# Editing a nanobody against a MerR-type protein

The target is an HTH merR-type domain-containing protein from Roseobacteraceae.

Target sequence: MYTIRDATEAFFALDRVPPEKGAALDKTLRNLSQRVYMPPVGRSGRADTYSLETICALRLLHKASLFGLDRWQLEKLAQYLHVADSMAGDQTEKFSGGFRHLPPIEEAVQRVRVGEVFNIGIAMLSDGTIKPFVDWRPLGETEEIAEKGVALLAGAGLQRLPQDAAFILPASRLIGELIEVLDVAD

Starting nanobody, numbered sequentially: QVQLQESGGGLVQAGGSLRLSCAASGTSFSIPITGWYRQAPGKERELVAGIDDDGRINYADSVKGRFTISRDNAKNTVYLQMNSLKPEDTAVYYCAVILVLYGPRYRAYLYWGQGTQVTVSS

In silico complex, binder last:
């Protein structure tokens, strides 16, 4: 379990923040943690504590904020990272049957631990819709399967809207560096 | 990998109702697009109904007003409620799931269920 102070110390080291800006970094991370969805898992004294996964999400959200994503975009990304539709309201279980998937940030950490390389970001579709995304390969994917999916969409009249733009973070690297600094056992 | 399980098929008299379910398991992405297709003996597979994660729905003309597709996000399950069934609705019904990978490798992936038989007697 980790506090925002723990995240501040790690990010300070990783980004080689000048010593005189350490307090500003802490304030920035505390403000960000209050403005986007970051579910705590407990308390340490008066401080909320967070999972490793949520601190990794904070790393990504902080980088996105520095790039200039607005509050709405940051909140959509934060919700996406922590909330799978089937996992809403069940913070302690990963599966209970039927269609279930891990919250993206939990799966991201698992994939980093096995050495996968991937991005996380936000895409804008041609109608202006914003879609947070991960780009790791789905299990069982082949090019033949992908092509058949496109053909069926066109034939069915359902639209896969063109993508006009994307913001991308090298999430596997950012998460991997953070895990190493936090010295978290698998 | 994504695995699909259809259920709810069977034998029913004309005018009756059935509810098909499609459940998937896996640790991959949200499932933004799900469709039901059917294949009658000697015919090609045809779309019945589809639903996307924005709530857009498409029905084949032959089932409009009789069939309803819906999605339970809490259970990651898609349903096809089939009312006022006719003998010509007799077919194997297949669930199809289309995953969309956004970002620089923008593409779609298709997965099929094994199919469930629906037989409507006169």
């Amino acid at each position: 379990m980790y506090t925002i102070r723990d995240a501040t110390e790690a990010f300070f080291a990783l980004d080689r923040v000048p010593p005189e800006k350490g307090a500003a970094l802490d304030k920035t991370l505390r403000n960000l943690s209050q403005r986007v969805y970051m579910p705590p898992v407990g308390r340490s004294g008066r401080a909320d504590t967070y999972s490793l996964e949520t601190i990794c999400a904070l790393r990504l959200l902080h980088k996105a904020s520095l790039f200039g994503l607005d509050r709405w975009q940051l909140e959509k990304l934060a919700q996406y990272l922590h909330v799978a539709d089937s996992m809403a309201g069940d913070q302690t279980e990963k599966f209970s049957g039927g269609f279930r998937h891990l919250p993206p940030i939990e799966e991201a950490v698992q994939r980093v631990r096995v050495g996968e390389v991937f991005n996380i970001g936000i895409a804008m579709l041609s109608d202006g819709t914003i879609k947070p995304f991960v780009d790791w390969r789905p299990l069982g994917e082949t090019e033949e399967i992908a092509e058949k999916g496109v053909a069926l969409l066109a034939g069915a009249g359902l639209q896969r809207l063109p993508q006009d733009a994307a913001f991308i973070l090298p999430a596997s690297r950012l998460i991997g560096e953070l895990i190493e600094v936090l010295d978290v056992a698998d | 990998q994504v695995q699909l399980q259809e259920s709810g098929g069977g034998l029913v008299q004309a005018g009756g109702s059935l509810r098909l379910s499609c459940a998937a398991s896996g640790t991959s992405f949200s499932i933004p697009i799900t469709g039901w297709y059917r294949q009658a003996p000697g015919k090609e597979r045809e779309l019945v109904a589809g639903i996307d994660d924005d709530g857009r729905i498409n029905y084949a003309d032959s089932v409009k007003g009789r069939f309803t597709i819906s999605r339970d996000n809490a259970k990651n399950t898609v349903y096809l409620q089939m009312n006022s069934l006719k003998p010509e609705d007799t077919a194997v019904y297949y669930c199809a799931v289309i995953l969309v990978l956004y970002g620089p490798r923008y593409r779609a992936y298709l997965y099929w269920g094994q199919g469930t038989q629906v037989t409507v007697s006169s």

All structures and binding effects here are computed rather than measured.

## Y102->Q/L110->A

Q: In the starting nanobody, our first reference, Y102 touches target L125, K131 and F133, and L110 touches target K148 and L152. Do these edits strengthen, weaken or preserve predicted binding?

A: They weaken it. No reliable pose emerges, but smaller side chains plausibly cover less nonpolar surface.

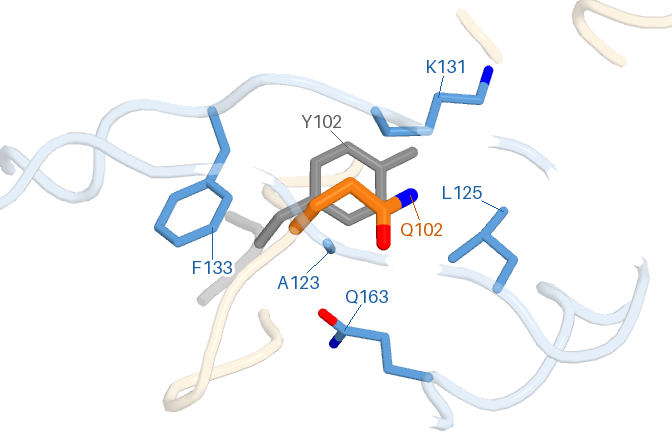
Y102->Q beside target L125, K131 and F133, with the old side chain gray, the new orange and target residues blue. Only one of the repeated predictions is pictured each time, with dashes for its possible hydrogen bonds; a bond that most other predictions lack is treated as absent in the text.

## L99->R/G103->R/Y109->F

Q: L99 and Y109 meet target P138, Y109 also touches target E141, I145 and A146, and G103's backbone hydrogen-bonds to target Q163. What is the predicted consequence?

A: Reduced binding. The pose is uncertain, though two arginines may crowd CDR3.

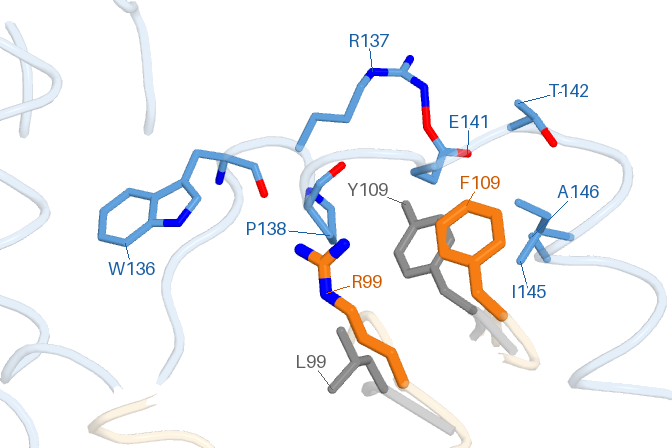
Y109->F/L99->R overlaid near target P138, E141 and I145.

## S28->I/Y106->L/L110->V

Q: S28 grazes target H101 and E107, Y106 contacts target R160, L161 and Q163, and L110 touches target K148 and L152. Could this mutant boost affinity?

A: No, predicted binding stays level, and the reference stands. In a shifted pose, I28 meets target F99 and V110 meets target G149 and L152, perhaps offsetting Y106's lost contacts.

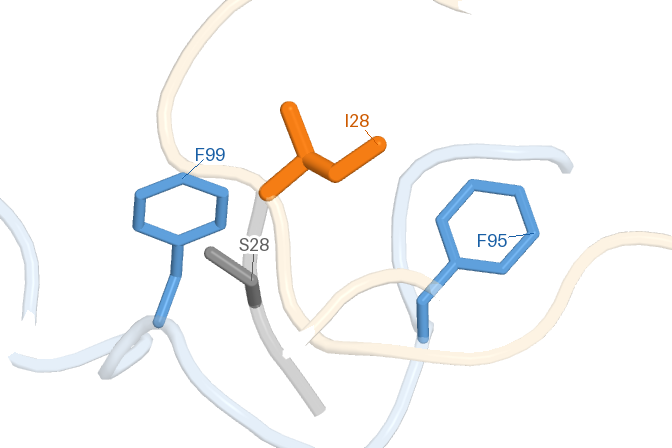
S28->I overlaid near target F95 and F99.

## Y102->N/A108->V/Y111->P

Q: Y102 covers the patch around target F133, A108 touches target V150, and Y111 hydrogen-bonds to target L139's backbone. What is your estimate for binding?

A: It weakens, by this prediction. Without a dependable pose, lost aromatic packing and proline's backbone constraint are only possible causes.

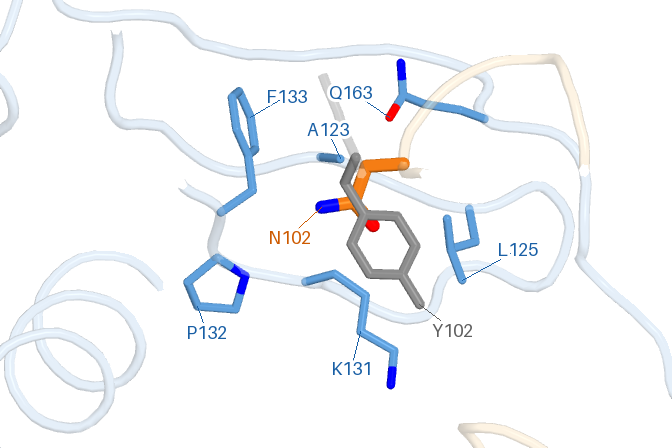
Y102->N overlaid near target L125, K131 and F133.

## L101->W/Y102->F/A108->V

Q: L101 brushes target V134 and W136, Y102 lies against target F133, and A108 touches target V150. How would you summarise the modelled effect?

A: Reduced binding, with no trustworthy pose. Keeping a ring at binder position 102 is insufficient here; the missing hydroxyl or added bulk elsewhere may matter.

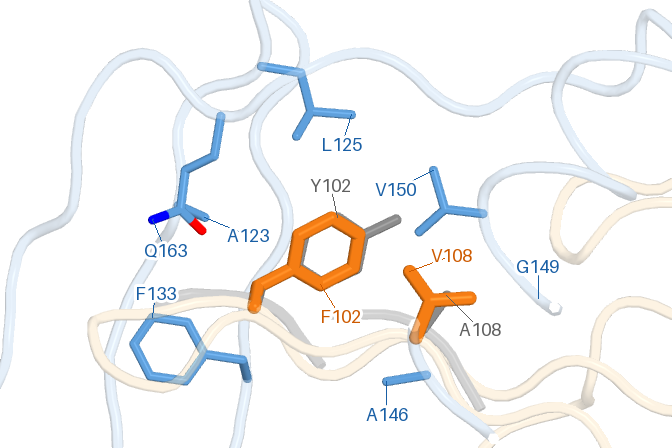
Y102->F/A108->V near target L125, F133 and V150.

## D53->S/L110->Y/Y111->S

Q: D53 forms a salt bridge with target K131, L110 touches target K148 and L152, and Y111 hydrogen-bonds to target L139. Could these edits boost binding?

A: No, computed binding stays level, so none is kept. The pose moves and Y110 additionally reaches target I145 and G149, possibly compensating for two serines without lasting contacts.

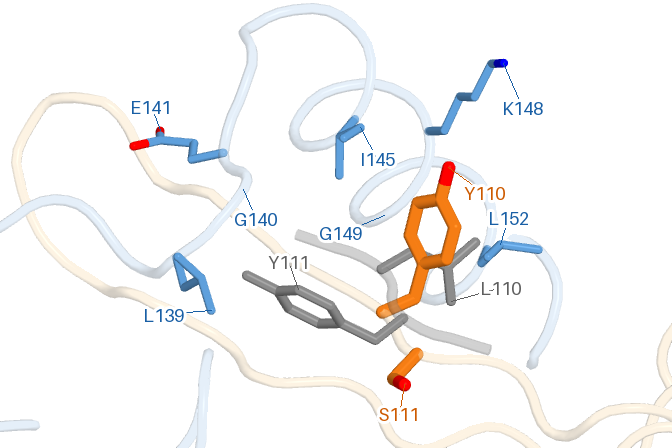
L110->Y/Y111->S near target L139, I145 and L152.

## F29->N/I31->E/R56->S

Q: F29 touches target V134, W136 and P138, I31 has no stable partner, and R56 pairs with target D127. Is binding strengthened, weakened or preserved?

A: Preserved, by this prediction, and the reference stays. N29 hydrogen-bonds to target Y80 and W136, perhaps balancing lost salt bridges and E31's proximity to negatively charged target D85.

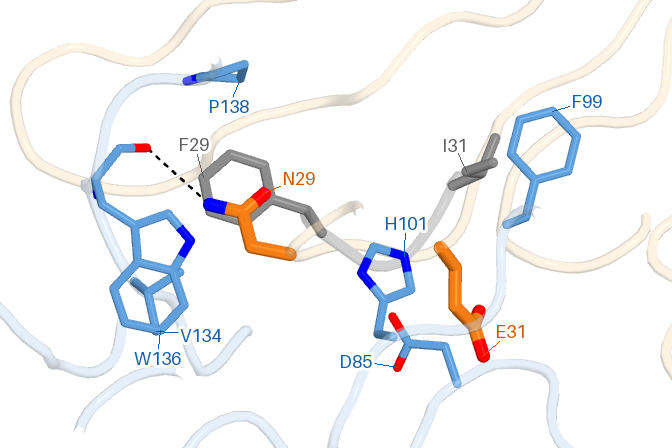
F29->N/I31->E near target D85, V134 and W136.

## S28->R/I31->F

Q: In CDR1, S28 grazes target H101 and E107, while I31 lacks a stable partner. What is the predicted consequence?

A: Enhanced binding, making this the reference. In a shifted pose, R28 forms a salt bridge with target E107, hydrogen-bonds to target Y80 and L102, and lies against target V134 and W136. F31 makes no lasting contact, so arginine's reach and charge probably help in this pose.

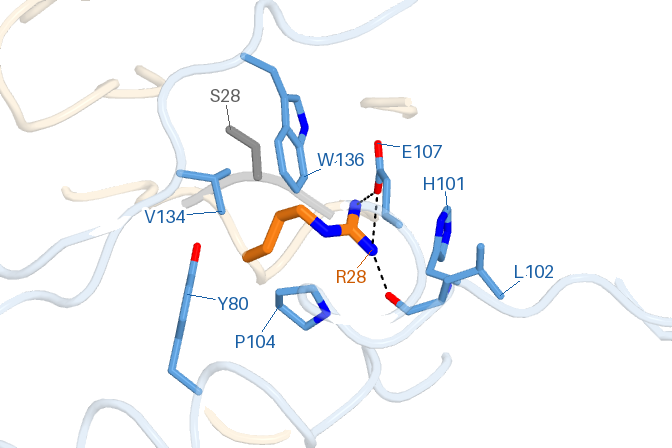
S28->R overlaid near target Y80, E107 and W136.

## R28->T/P104->G/R105->G

Q: R28 pairs with target E107, binder P104 touches target F133 and I168, and R105 pairs with target D135. Could this mutant boost affinity?

A: No, predicted binding falls sharply, and no reliable pose remains. Removing two salt-bridging residues while loosening CDR3 with glycines may explain it.

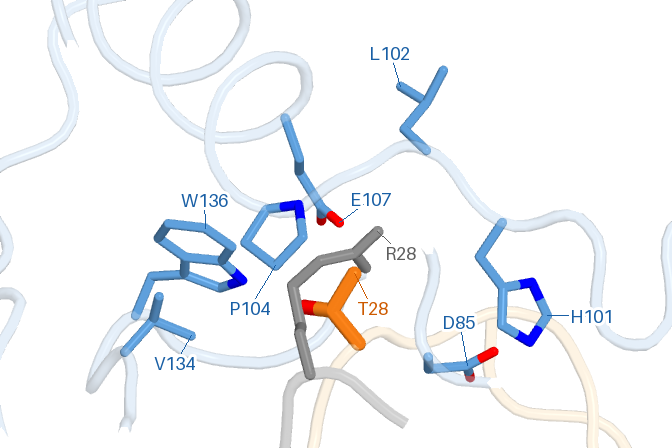
R28->T near target E107, V134 and W136.

## I33->F/Y102->W/Y106->Q

Q: I33 touches target L153, L158 and Q159, Y102 covers target A123 and F133, and Y106 contacts target R160 and Q163. What is your estimate for binding?

A: It weakens, by this prediction. F33 and Q106 retain most partners, but W102 leaves target A123 and F133, and CDR1 loses hydrogen bonds to target D85. The larger rings may displace the binder.

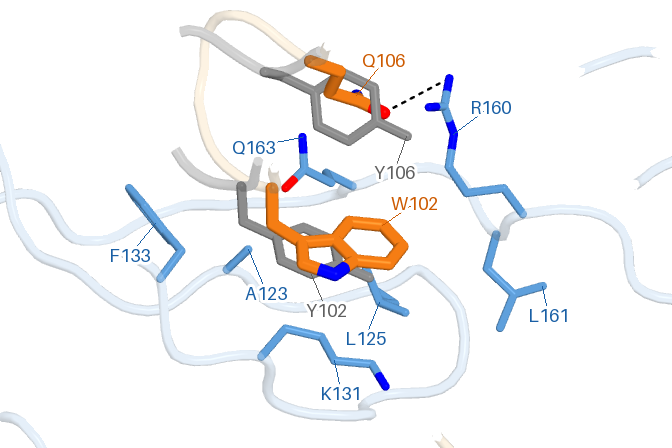
Y102->W/Y106->Q near target F133, R160 and Q163.

## P32->Y/I33->V

Q: P32 rests against target R160, and I33 against target L153, L158 and Q159. How would you summarise the modelled effect?

A: Reduced binding. Y32 finds no stable partner and V33 loses target Q159. The shifted pose gains salt bridges but loses CDR1 backbone hydrogen bonds to target D85, apparently a poor trade.

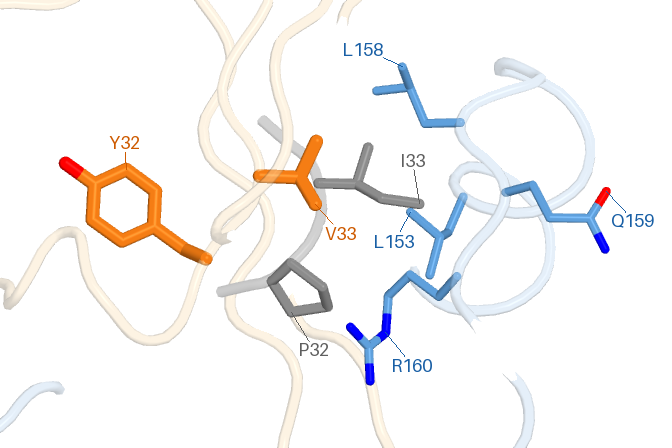
I33->V/P32->Y near target L153, L158 and R160.

## I33->L/A108->S

Q: I33 touches target L153, L158 and Q159, while A108 skims target A146, V150 and R160. Could these edits boost binding?

A: No, predicted binding stays level, and the reference stands. The similarly sized L33 keeps the same partners. S108 hydrogen-bonds to target R160, seemingly for little gain.

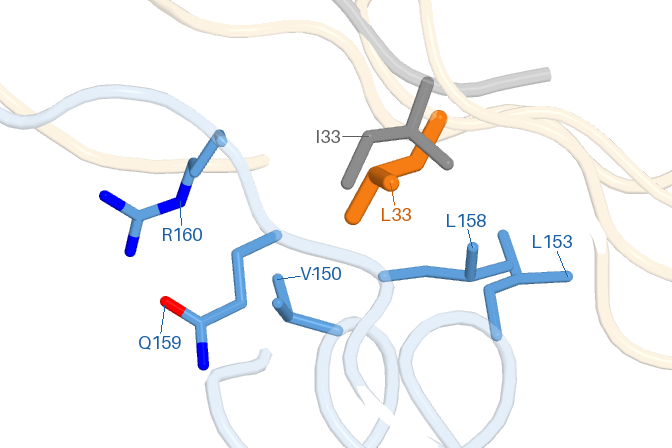
I33->L near target L153, L158 and Q159.

## P32->Y/L101->I/L110->V

Q: P32 touches target R160, L101 target P138, and L110 target G149. Is binding strengthened, weakened or preserved?

A: Strengthened, by this prediction, and the mutant becomes the reference. The pose shifts: Y32 hydrogen-bonds to target D85 and R100 and rests on target F99, V110 meets target L152, and I101 keeps target P138. Tyrosine's ring and hydroxyl plausibly suit this mixed patch, though its lack of contact in P32->Y/I33->V suggests dependence on accompanying edits.

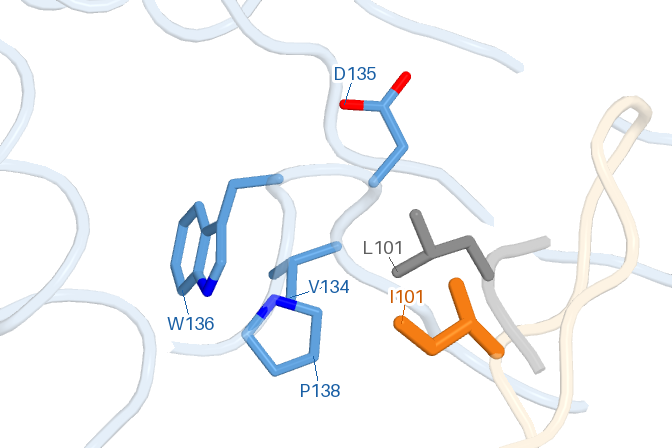
L101->I near target D135 and P138.

## R28->N/I101->L

Q: R28 now lies against target D85 and M87, and I101 against target P138. What is the predicted consequence?

A: Essentially unaltered binding, so neither edit is kept. N28's backbone hydrogen-bonds to target D85, and L101 retains target P138. Arginine's charge seems dispensable in this pose.

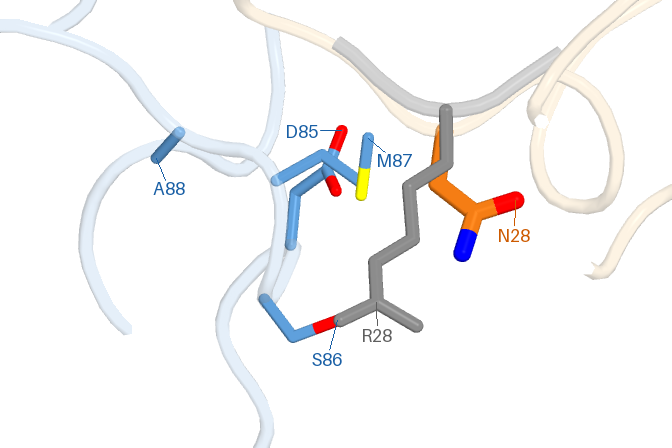
R28->N near target D85 and M87.

## F29->I/I33->V/R105->S

Q: F29 now lacks a stable partner, I33 touches target L158 and R160, and R105 pairs with target E143. Could this mutant boost affinity?

A: Yes, predicted binding improves, giving a new reference. V33 meets target A154, while I29 and S105 make no lasting contacts, which explains little. The benefit may come from repositioning: R28 hydrogen-bonds to target A84, F31 reaches target V83, and A108 pairs backbones with target I145.

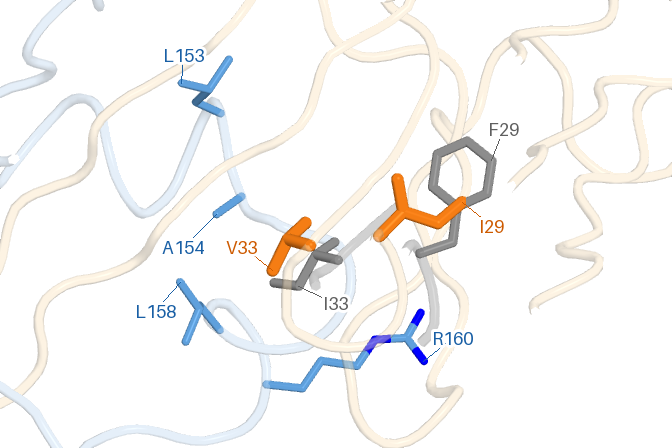
I33->V/F29->I near target A154, L158 and R160.

## I51->A/G103->S/Y111->G

Q: I51 has no stable partner, G103's backbone hydrogen-bonds to target Q163, and Y111 covers target G98, F99 and T142. What is your estimate for binding?

A: It weakens greatly, by this prediction. The pose shifts, S103 meets target F133 and D135 instead, and G111 only grazes target F99. Losing the ring probably hurts, though no edit is isolated.

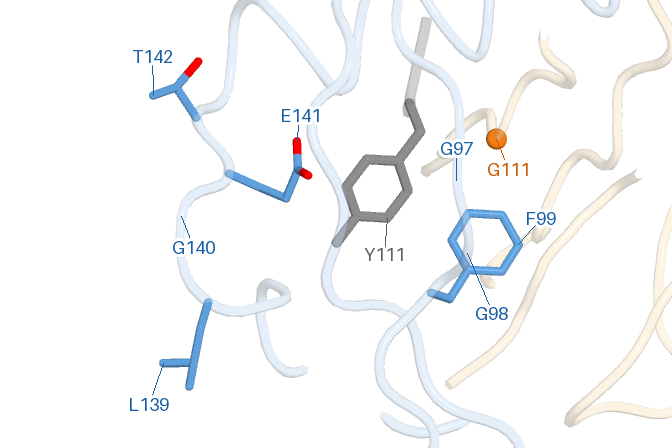
Y111->G near target G98, F99 and T142.

## T34->V/S105->R/Y106->L

Q: T34 and S105 lack stable partners, while Y106 touches target V150 and Q163. How would you summarise the modelled effect?

A: Greatly reduced binding. R105 pairs with target E143, but L106 loses target Q163, and A108 loses its backbone bond to target I145. An earlier mutant tolerated Y106->L, so the cost may lie in disturbing this particular pose.

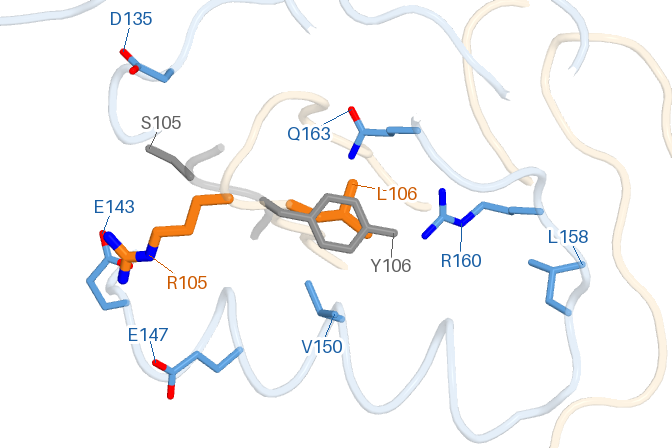
Y106->L/S105->R near target E143, V150 and Q163.

## What this target wants

The best design carries S28->R/F29->I/I31->F/P32->Y/I33->V/L101->I/R105->S/L110->V. Its interface is confidently modelled, and its predicted binding is far better than the starting nanobody's.

Final sequence: QVQLQESGGGLVQAGGSLRLSCAASGTRISFYVTGWYRQAPGKERELVAGIDDDGRINYADSVKGRFTISRDNAKNTVYLQMNSLKPEDTAVYYCAVILVIYGPSYRAYVYWGQGTQVTVSS

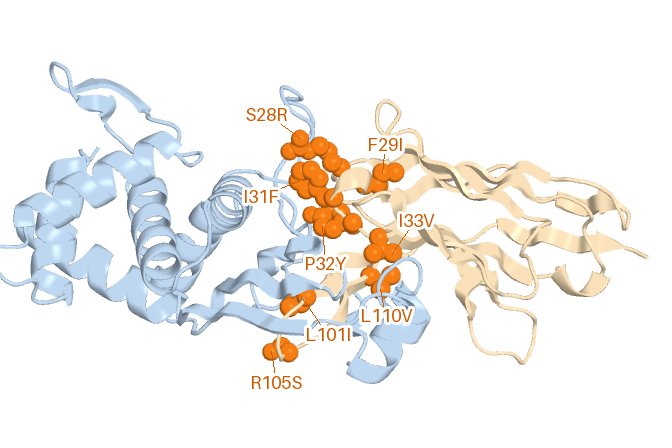
The final complex, with the target pale blue, the binder pale orange and changed side chains as orange spheres.

The predictions favor a CDR1 that combines hydrogen bonding and packing around target D85, through T27, R28 and aromatic F31 and Y32. In CDR2, acidic D53 and D54 face target K131 and basic R56 faces target D127, although early mutants tolerated losing such pairs.

In CDR3, they favor Y102 against the target's strands, P104 against target I168, and aromatic Y106, Y109 and Y111 near target V150, P138 and F99. Compact A108 and V110 pair backbones with target I145 and E143.

They disfavor replacing binder Y102 or G103 and adding glycines to CDR3. Every such mutant lost predicted binding, though each also carried other edits. An added salt bridge guarantees no gain when the surrounding pose moves.